Designing a minibinder against the rod shape-determining protein MreB

Target, MreB from Gammaproteobacteria (possibly a single domain): MFNQHVLYVTINKDHITIDNFDANKQEVITGAFSNARLAIAHFQTCEAQLKEAISRVQSKSLLQSLTLVMHQQVLNDGGLCEIEERILLELGLGAGASKVFIWQGEPLTSELIKQKIYEKGQS

Starting binder: SERARREEFERRLRELREEVLRVDLPDAERRRLQEAVDEAERDGDADFVNAALVVLRRMREREERQ

The predicted pose of the binder on its target:
């Protein structure tokens, strides 16, 4: 029984992974998403592929709200500037999430996701 | 053609600058976004301009639904 369904999304150069740790499933999408300045430079193309990948990895038995934890792992020296954060927020919402968290830091494990570490220190 | 691509870039850049002024942003964030737009102009970064336009328009649409 779940009241929310969480997917962990890692964004690298032209490469995005979507992990459903609860179901032990992962989807990977590749494409020309990035450029020299932005990890997500081709927003609408990326959004469409992300939405499709989520449909393949999301647990079907969980008809709860979708939460995405968005972790950009490239082009983040000194953290993300505001437009980059807004790109990630809009990308996750457009891909079907009701809630989006932006994570910066070390890669999250299944255990850290279960502990909801992505909610801490976000203020 | 090269001329057509340059004209499209300049048109979208003008649209982006308009959106930056219209979207509800804190003043400090707006200034930093304007600086990023200036950098994109210097570099001819059409992908940045297009991505920023999409995102800012989404934000305004969400504001209007409030």
């Amino acid at each position: 029984m779940f009241n929310q369904h969480v997917l962990y999304v890692t964004i690298n150069k032209d490469h995005i992974t979507i992990d459903n740790f609860d179901a032990n499933k992962q989807e990977v999408i590749t494409g020309a998403f990035s450029n020299a300045r932005l990890a997500i430079a081709h927003f609408q193309t990326c959004e469409a592929q992300l939405k499709e990948a989520i449909s393949r990895v999301q647990s079907k038995s969980l008809l709860q709200s979708l939460t995405l934890v968005m972790h950009q792992q490239v082009l983040n020296d000194g953290g993300l500037c505001e437009i980059e954060e807004r790109i990630l927020l809009e990308l996750g919402l457009g891909a079907g999430a009701s809630k989006v968290f932006i994570w910066q830091g070390e890669p999250l494990t299944s255990e850290l996701i279960k502990q909801k570490i992505y909610e801490k220190g976000q203020s | 053609s090269e001329r057509a691509r340059r004209e499209e870039f300049e048109r979208r850049l003008r649209e982006l600058r308009e959106e930056v002024l219209r979207v509800d942003l804190p003043d400090a964030e707006r200034r930093r976004l304007q600086e990023a737009v200036d950098e994109a102009e210097r570099d001819g970064d059409a992908d940045f301009v297009n991505a920023a336009l999409v995102v800012l328009r989404r934000m305004r649409e969400r504001e209007e639904r409030q």

All structures and effects described here come from computation, and none from experiment.

1. Compared with the starting binder, our first reference, E29->Q with E39->K is predicted to produce much looser binding. Binder E29 lies against target E82 and forms a salt bridge with target R86, whereas the neutral glutamine only grazes E82. The new lysine brings a positive charge up against target R37. Both changes look electrostatically costly, and this mutant cannot tell us which matters more.

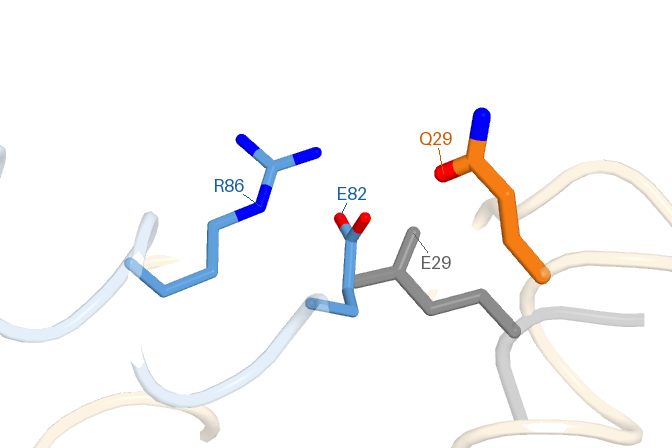
E29->Q near target E82 and R86, with the old side chain in gray, the new one in orange and target residues in blue. In every panel, a dashed line is a polar contact in that particular model; the description keeps to bonds found in a majority of the models.

2. The thing to know about E29->H, F48->A and R62->D is that together they greatly weaken the predicted interaction. The mutant cannot be placed reliably on the target, so we reason from the old contacts. Binder E29 and R62 pair with target R86 and E90, and binder F48 rests on target R37 and L38. Alanine gives up the ring, and aspartate would offer E90 a like charge.

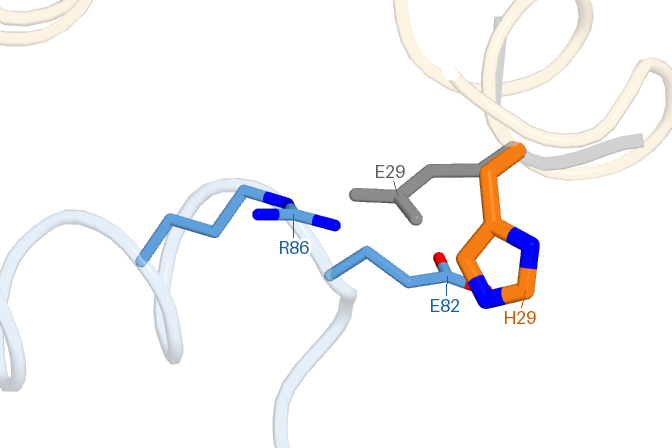
E29->H near target E82 and R86, with the mutant overlaid on the reference pose.

3. With E39->L, D47->N and L56->F, the binder's predicted engagement with the target falls sharply. The leucine settles against target R37 and the phenylalanine against target I83, which binder F48 and A52 now reach too. However, binder D47 loses its hydrogen bond and packing with target H42 on becoming asparagine. The added packing may be poor compensation for that polar contact.

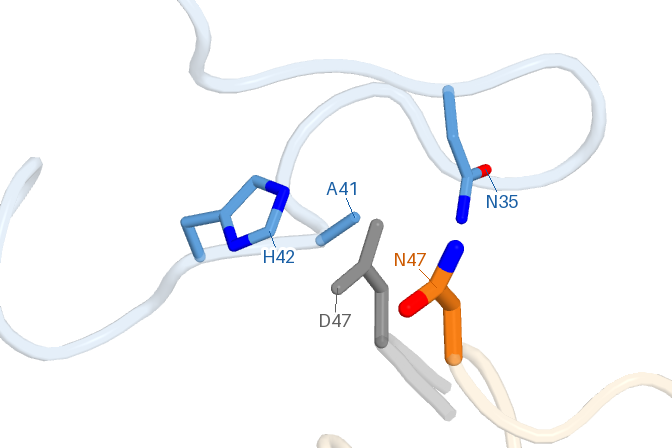
D47->N near target N35, A41 and H42.

4. With R32->N and A36->L in place, the binder is predicted to outbind the reference. Both lie in binder helix 2. The arginine's salt bridge to target E82 gives way to a faint contact, while the leucine brushes target C81 and I83, where alanine had no lasting contact. Extra nonpolar surface may help, but such light touches do not fully explain the gain. This mutant becomes the reference.

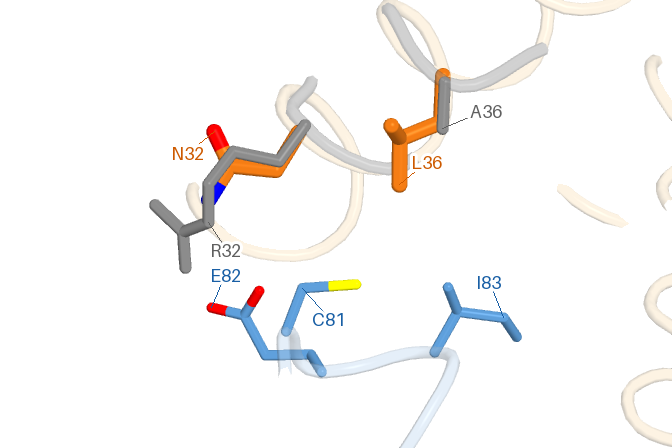
R32->N and A36->L near target C81, E82 and I83.

5. Applied to this binder, L25->F, L33->P and V55->D are predicted to be highly detrimental, and no dependable binding pose emerges. In the reference, binder L25 leans on target R86, binder L33 on target I83, and binder V55 sits among target F43, R86, I87 and E90. Aspartate would bury a charge beside nonpolar groups and a glutamate, while proline probably disrupts binder helix 2.

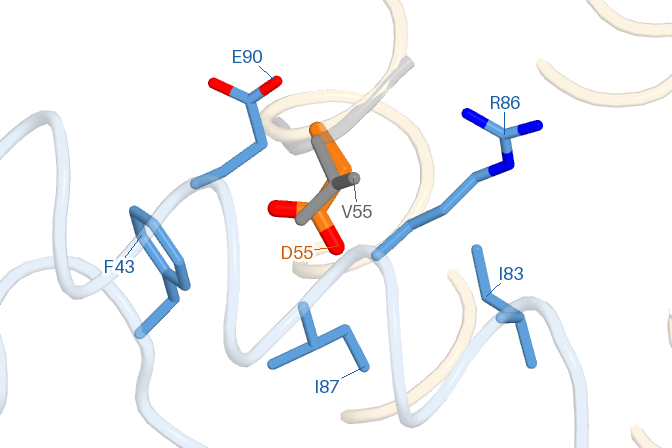
V55->D near target F43, I83, R86, I87 and E90, with the mutant overlaid on the reference pose.

6. After L33->E, D47->R and F48->D, the binder is expected to hold the target far more loosely than the reference does. Its position becomes uncertain. Acids replace the hydrophobic side chains that cover target I83 and L38. Binder D47, which in this reference hydrogen-bonds to target N35 and H42, becomes long and positive. Any of these could spoil the fit.

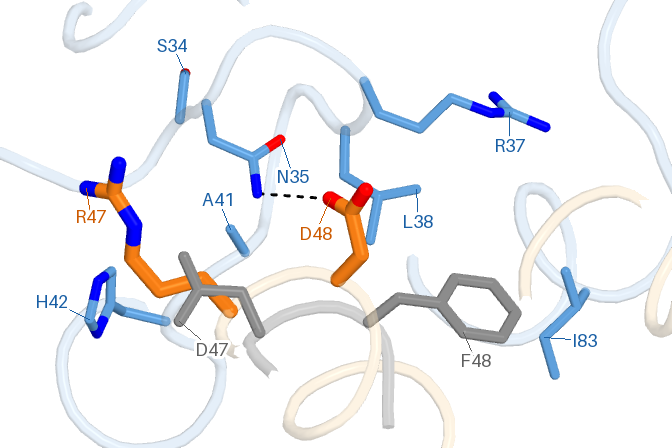
D47->R and F48->D near target S34, N35, R37, L38, A41, H42 and I83.

7. Compared with the reference, L25->M, F48->L and A51->L produce looser predicted binding. The methionine lets go of target R86, and binder residue 48 shifts from target L38 to R37. Binder L51 reaches target F43 and I87, beyond the alanine's light contacts. Yet binder D47 loses its hydrogen bond to target H42, and binder V55 its contact with target E90, suggesting that the new packing displaces its neighbors.

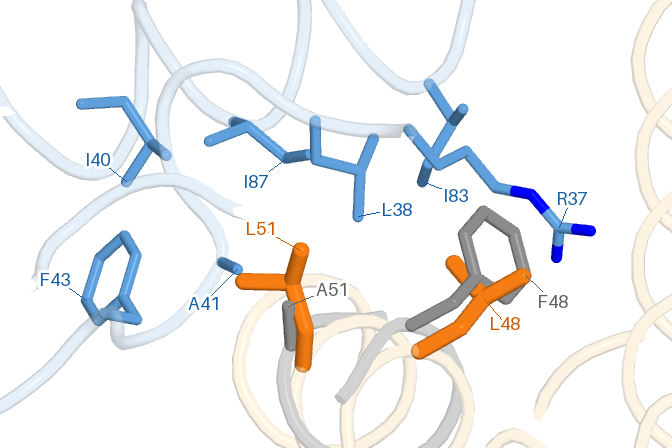
A51->L and F48->L near target R37, L38, I40, A41, F43, I83 and I87.

8. Taken together, L25->E, E29->G and D47->Q greatly weaken the modelled interaction. Binder residue 25 trades packing on target R86 for a negative charge near target E82, and glycine gives up the salt bridge to R86. The glutamine still lies against target A41 and H42 but lacks the aspartate's hydrogen bonds. A new contact between binder L56 and target I83 apparently cannot offset these losses.

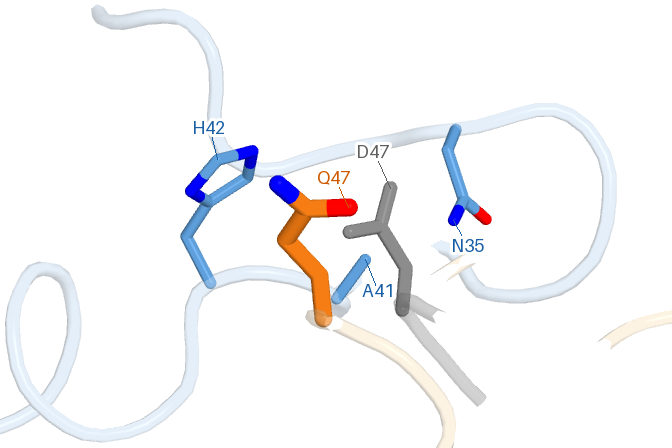
D47->Q near target N35, A41 and H42.

9. The predicted engagement of the N32->Q, E39->V and D45->R mutant fades markedly, leaving no trustworthy pose. Binder N32 and E39 only skim target E82 and R37, respectively. Binder D45, in the loop before helix 3, forms a salt bridge with R37. Reversing its charge would set arginine against arginine, which makes it the leading suspect.

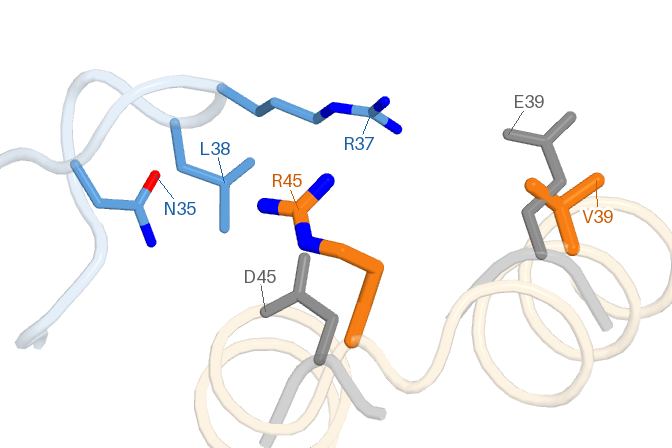
D45->R and E39->V near target N35, R37 and L38.

10. With V54->F and R58->P in place, the binder is predicted to underperform the reference badly, and its placement is unresolved. Both original residues touch target F43, and binder R58 also pairs with target E47. Proline removes that charge and probably kinks binder helix 3. We therefore learn little about whether the phenylalanine alone would fit.

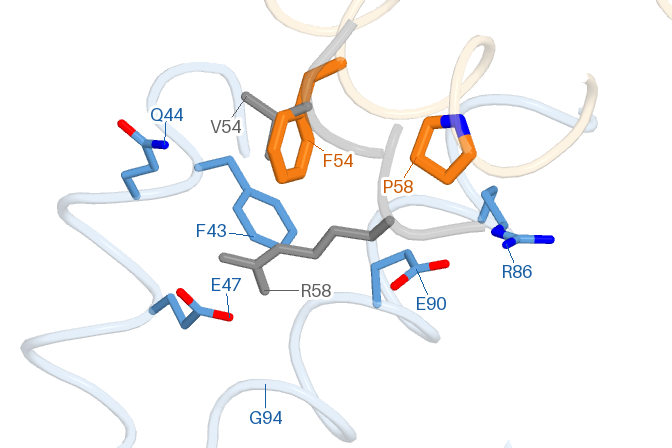
V54->F and R58->P near target F43, Q44, E47, R86, E90 and G94.

11. The combination L33->V, D47->Y and V54->A is predicted to be very harmful to binding, with no clear pose to inspect. The valine and alanine shorten side chains that rest on target I83 and F43, respectively. Tyrosine puts a bulky ring where a small acid hydrogen-bonds to target N35 and H42. Lost packing and crowding could both contribute.

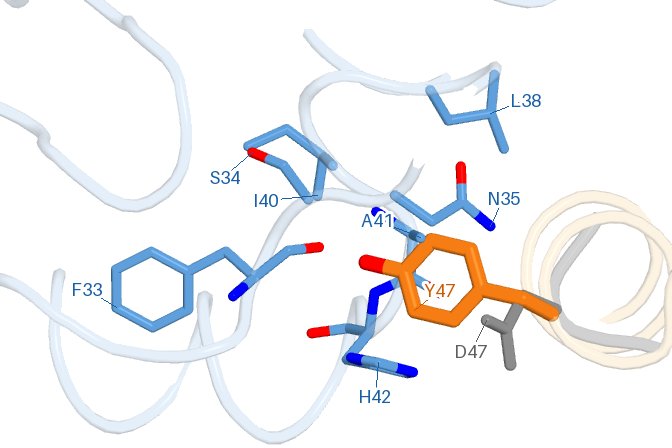
D47->Y near target F33, S34, N35, L38, I40, A41 and H42, with the mutant overlaid on the reference pose.

12. After L25->I, V37->I and V54->I, the binder is expected to hold the target more tightly than the reference does. Binder residue 25 eases away from target R86, and binder residue 37 makes no persistent target contact before or after. Binder I54 keeps the valine's contact with target F43 and extends to Q44. Its extra carbon is a plausible, though untested, source of the gain. All three changes enter the reference.

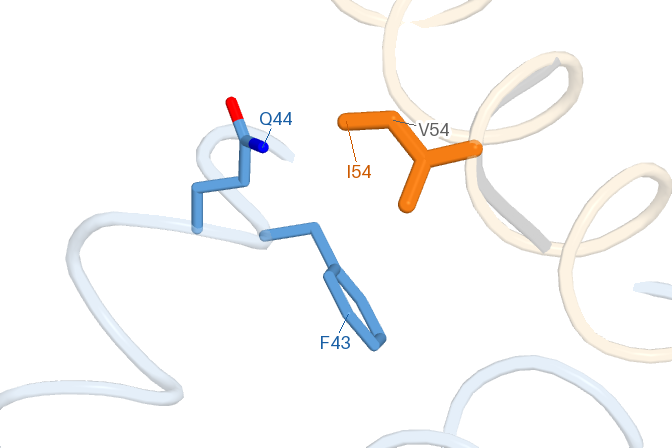
V54->I near target F43 and Q44.

13. Set against the reference, E29->Y, D43->N and A51->Y produce much looser predicted binding. The model finds no convincing arrangement of the two proteins. Binder E29 and D43 surrender the charges that pair with target R86 and R37. Binder A51 sits just within reach of target L38, I40 and A41, in a space that may be too small for tyrosine.

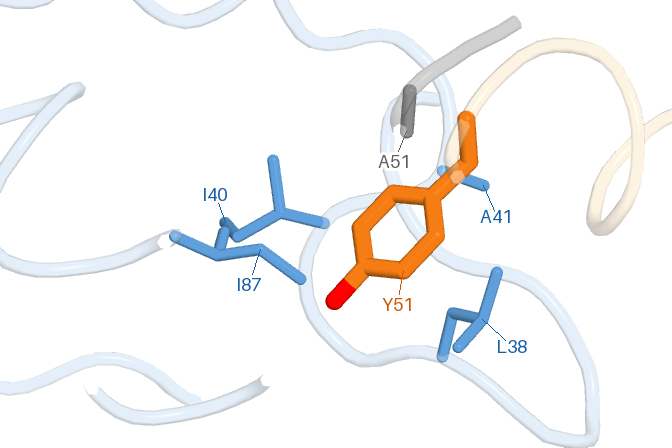
A51->Y near target L38, I40, A41 and I87.

14. The point to remember about E29->V, A40->E and R62->F is that they severely weaken the predicted interaction. Binder residues 29 and 62 lose their salt bridges to target R86 and E90, and binder M59 also leaves E90. Binder E40 gains a bridge to target R37, but binder D45 loses its own, so this looks like a mere exchange. Added packing on target A41 and I83 does not rescue the mutant.

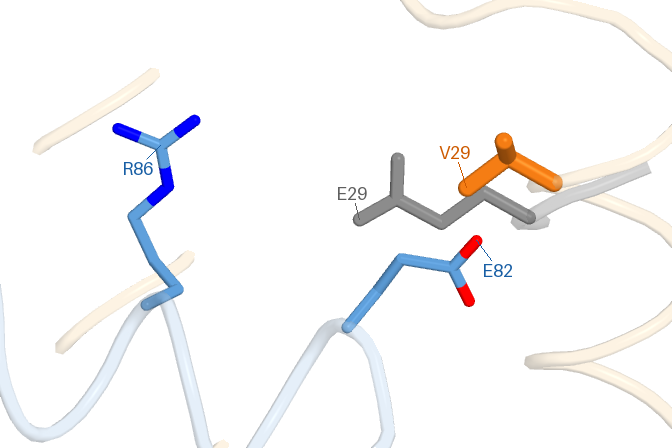
E29->V near target E82 and R86.

15. With F48->W, I54->V and R58->S, modelled engagement drops steeply and the pose becomes unreliable. Tryptophan may crowd target R37 and L38, where phenylalanine fits. The valine undoes the earlier extension toward target Q44. Serine can replace neither the salt bridge from binder R58 to target E47 nor, probably, its packing against target E90.

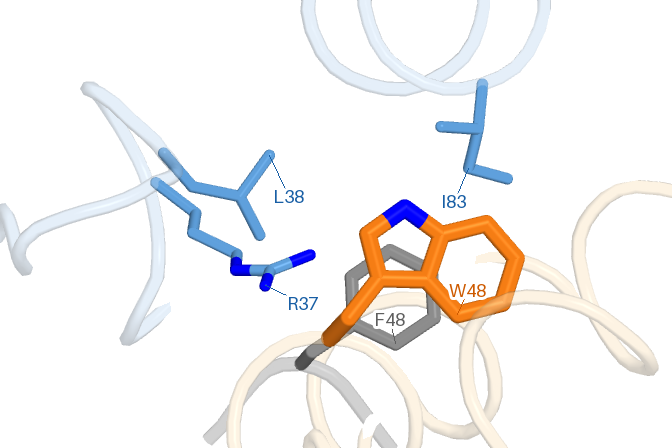
F48->W near target R37, L38 and I83.

16. With P26->V and E29->D in place, the binder is predicted to fall far short of the reference. Binder residue 26 loses a glancing contact with target R86, and binder A52 gains one with target I83. The aspartate stays close to the like charge of target E82 but no longer bridges to R86. Being shorter than glutamate, it seems to keep the repulsion without the attraction, although losing the loop proline may matter too.

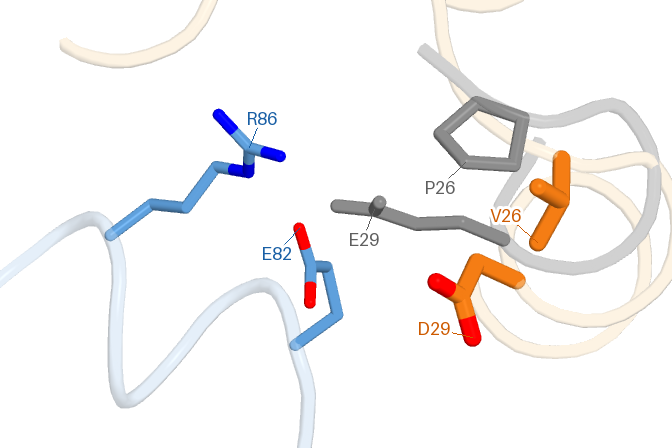
E29->D and P26->V near target E82 and R86.

17. Applied to this binder, E41->D, A51->V and A52->V are predicted to benefit binding. Binder residue 41 has no regular target contact in either form. Binder V51 turns the alanine's faint touches into packing on target A41, F43 and I87, and binder V52 adds contact with target I83. The valines probably fill gaps along this hydrophobic surface without the crowding suspected for leucine or tyrosine at 51. All three changes are kept.

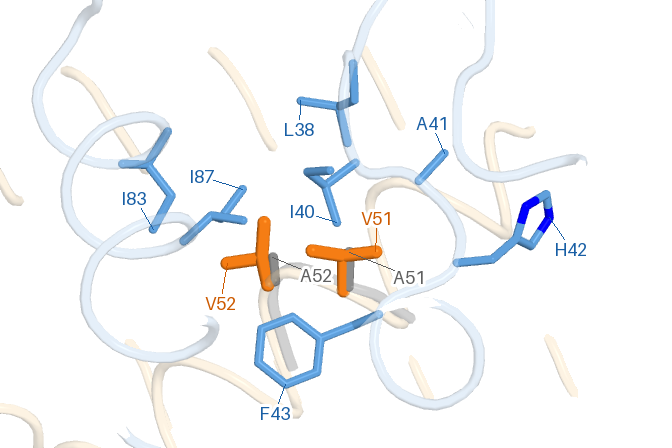
A51->V and A52->V near target L38, I40, A41, H42, F43, I83 and I87.

Mutant 17 is the best design overall. It carries L25->I, R32->N, A36->L, V37->I, E41->D, A51->V, A52->V and V54->I, has a confidently modelled interface, and is predicted to bind far better than the starting binder.

Final binder: SERARREEFERRLRELREEVLRVDIPDAERRNLQELIDEADRDGDADFVNVVLIVLRRMREREERQ

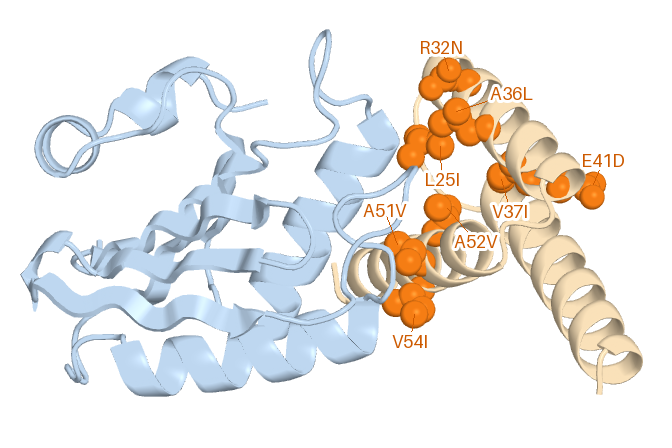
The final complex, with the target in pale blue, the binder in pale orange and side chains that differ from the start as orange spheres.

What does this target want? Since every mutant combines changes, preferences at single positions are inferences. At the center, the predictions favor medium-sized hydrophobic side chains, mostly from binder helix 3. Binder V51, I54 and V55 gather around target F43, with the valines also reaching I87. Binder L33 and V52 cover target I83, binder F48 rests on target R37 and L38, and binder M59 lies against target R86 and E90.

Around this center, the predictions favor complementary charges with enough reach: glutamate at binder 29 for target R86, aspartates at binder 43 and 45 for target R37, and arginines at binder 58 and 62 for target E47 and E90. Aspartate at binder 47 supplies a hydrogen bond to target H42. Every mutant that replaces one of these residues fares much worse, whereas the starting salt bridge to target E82 appears dispensable.

The predictions argue against charges in the hydrophobic center, like charges facing target R37, E82 or E90, prolines within the helices, and large rings at binder 47 or 51. They favor modest additions of nonpolar bulk that leave the surrounding polar contacts intact.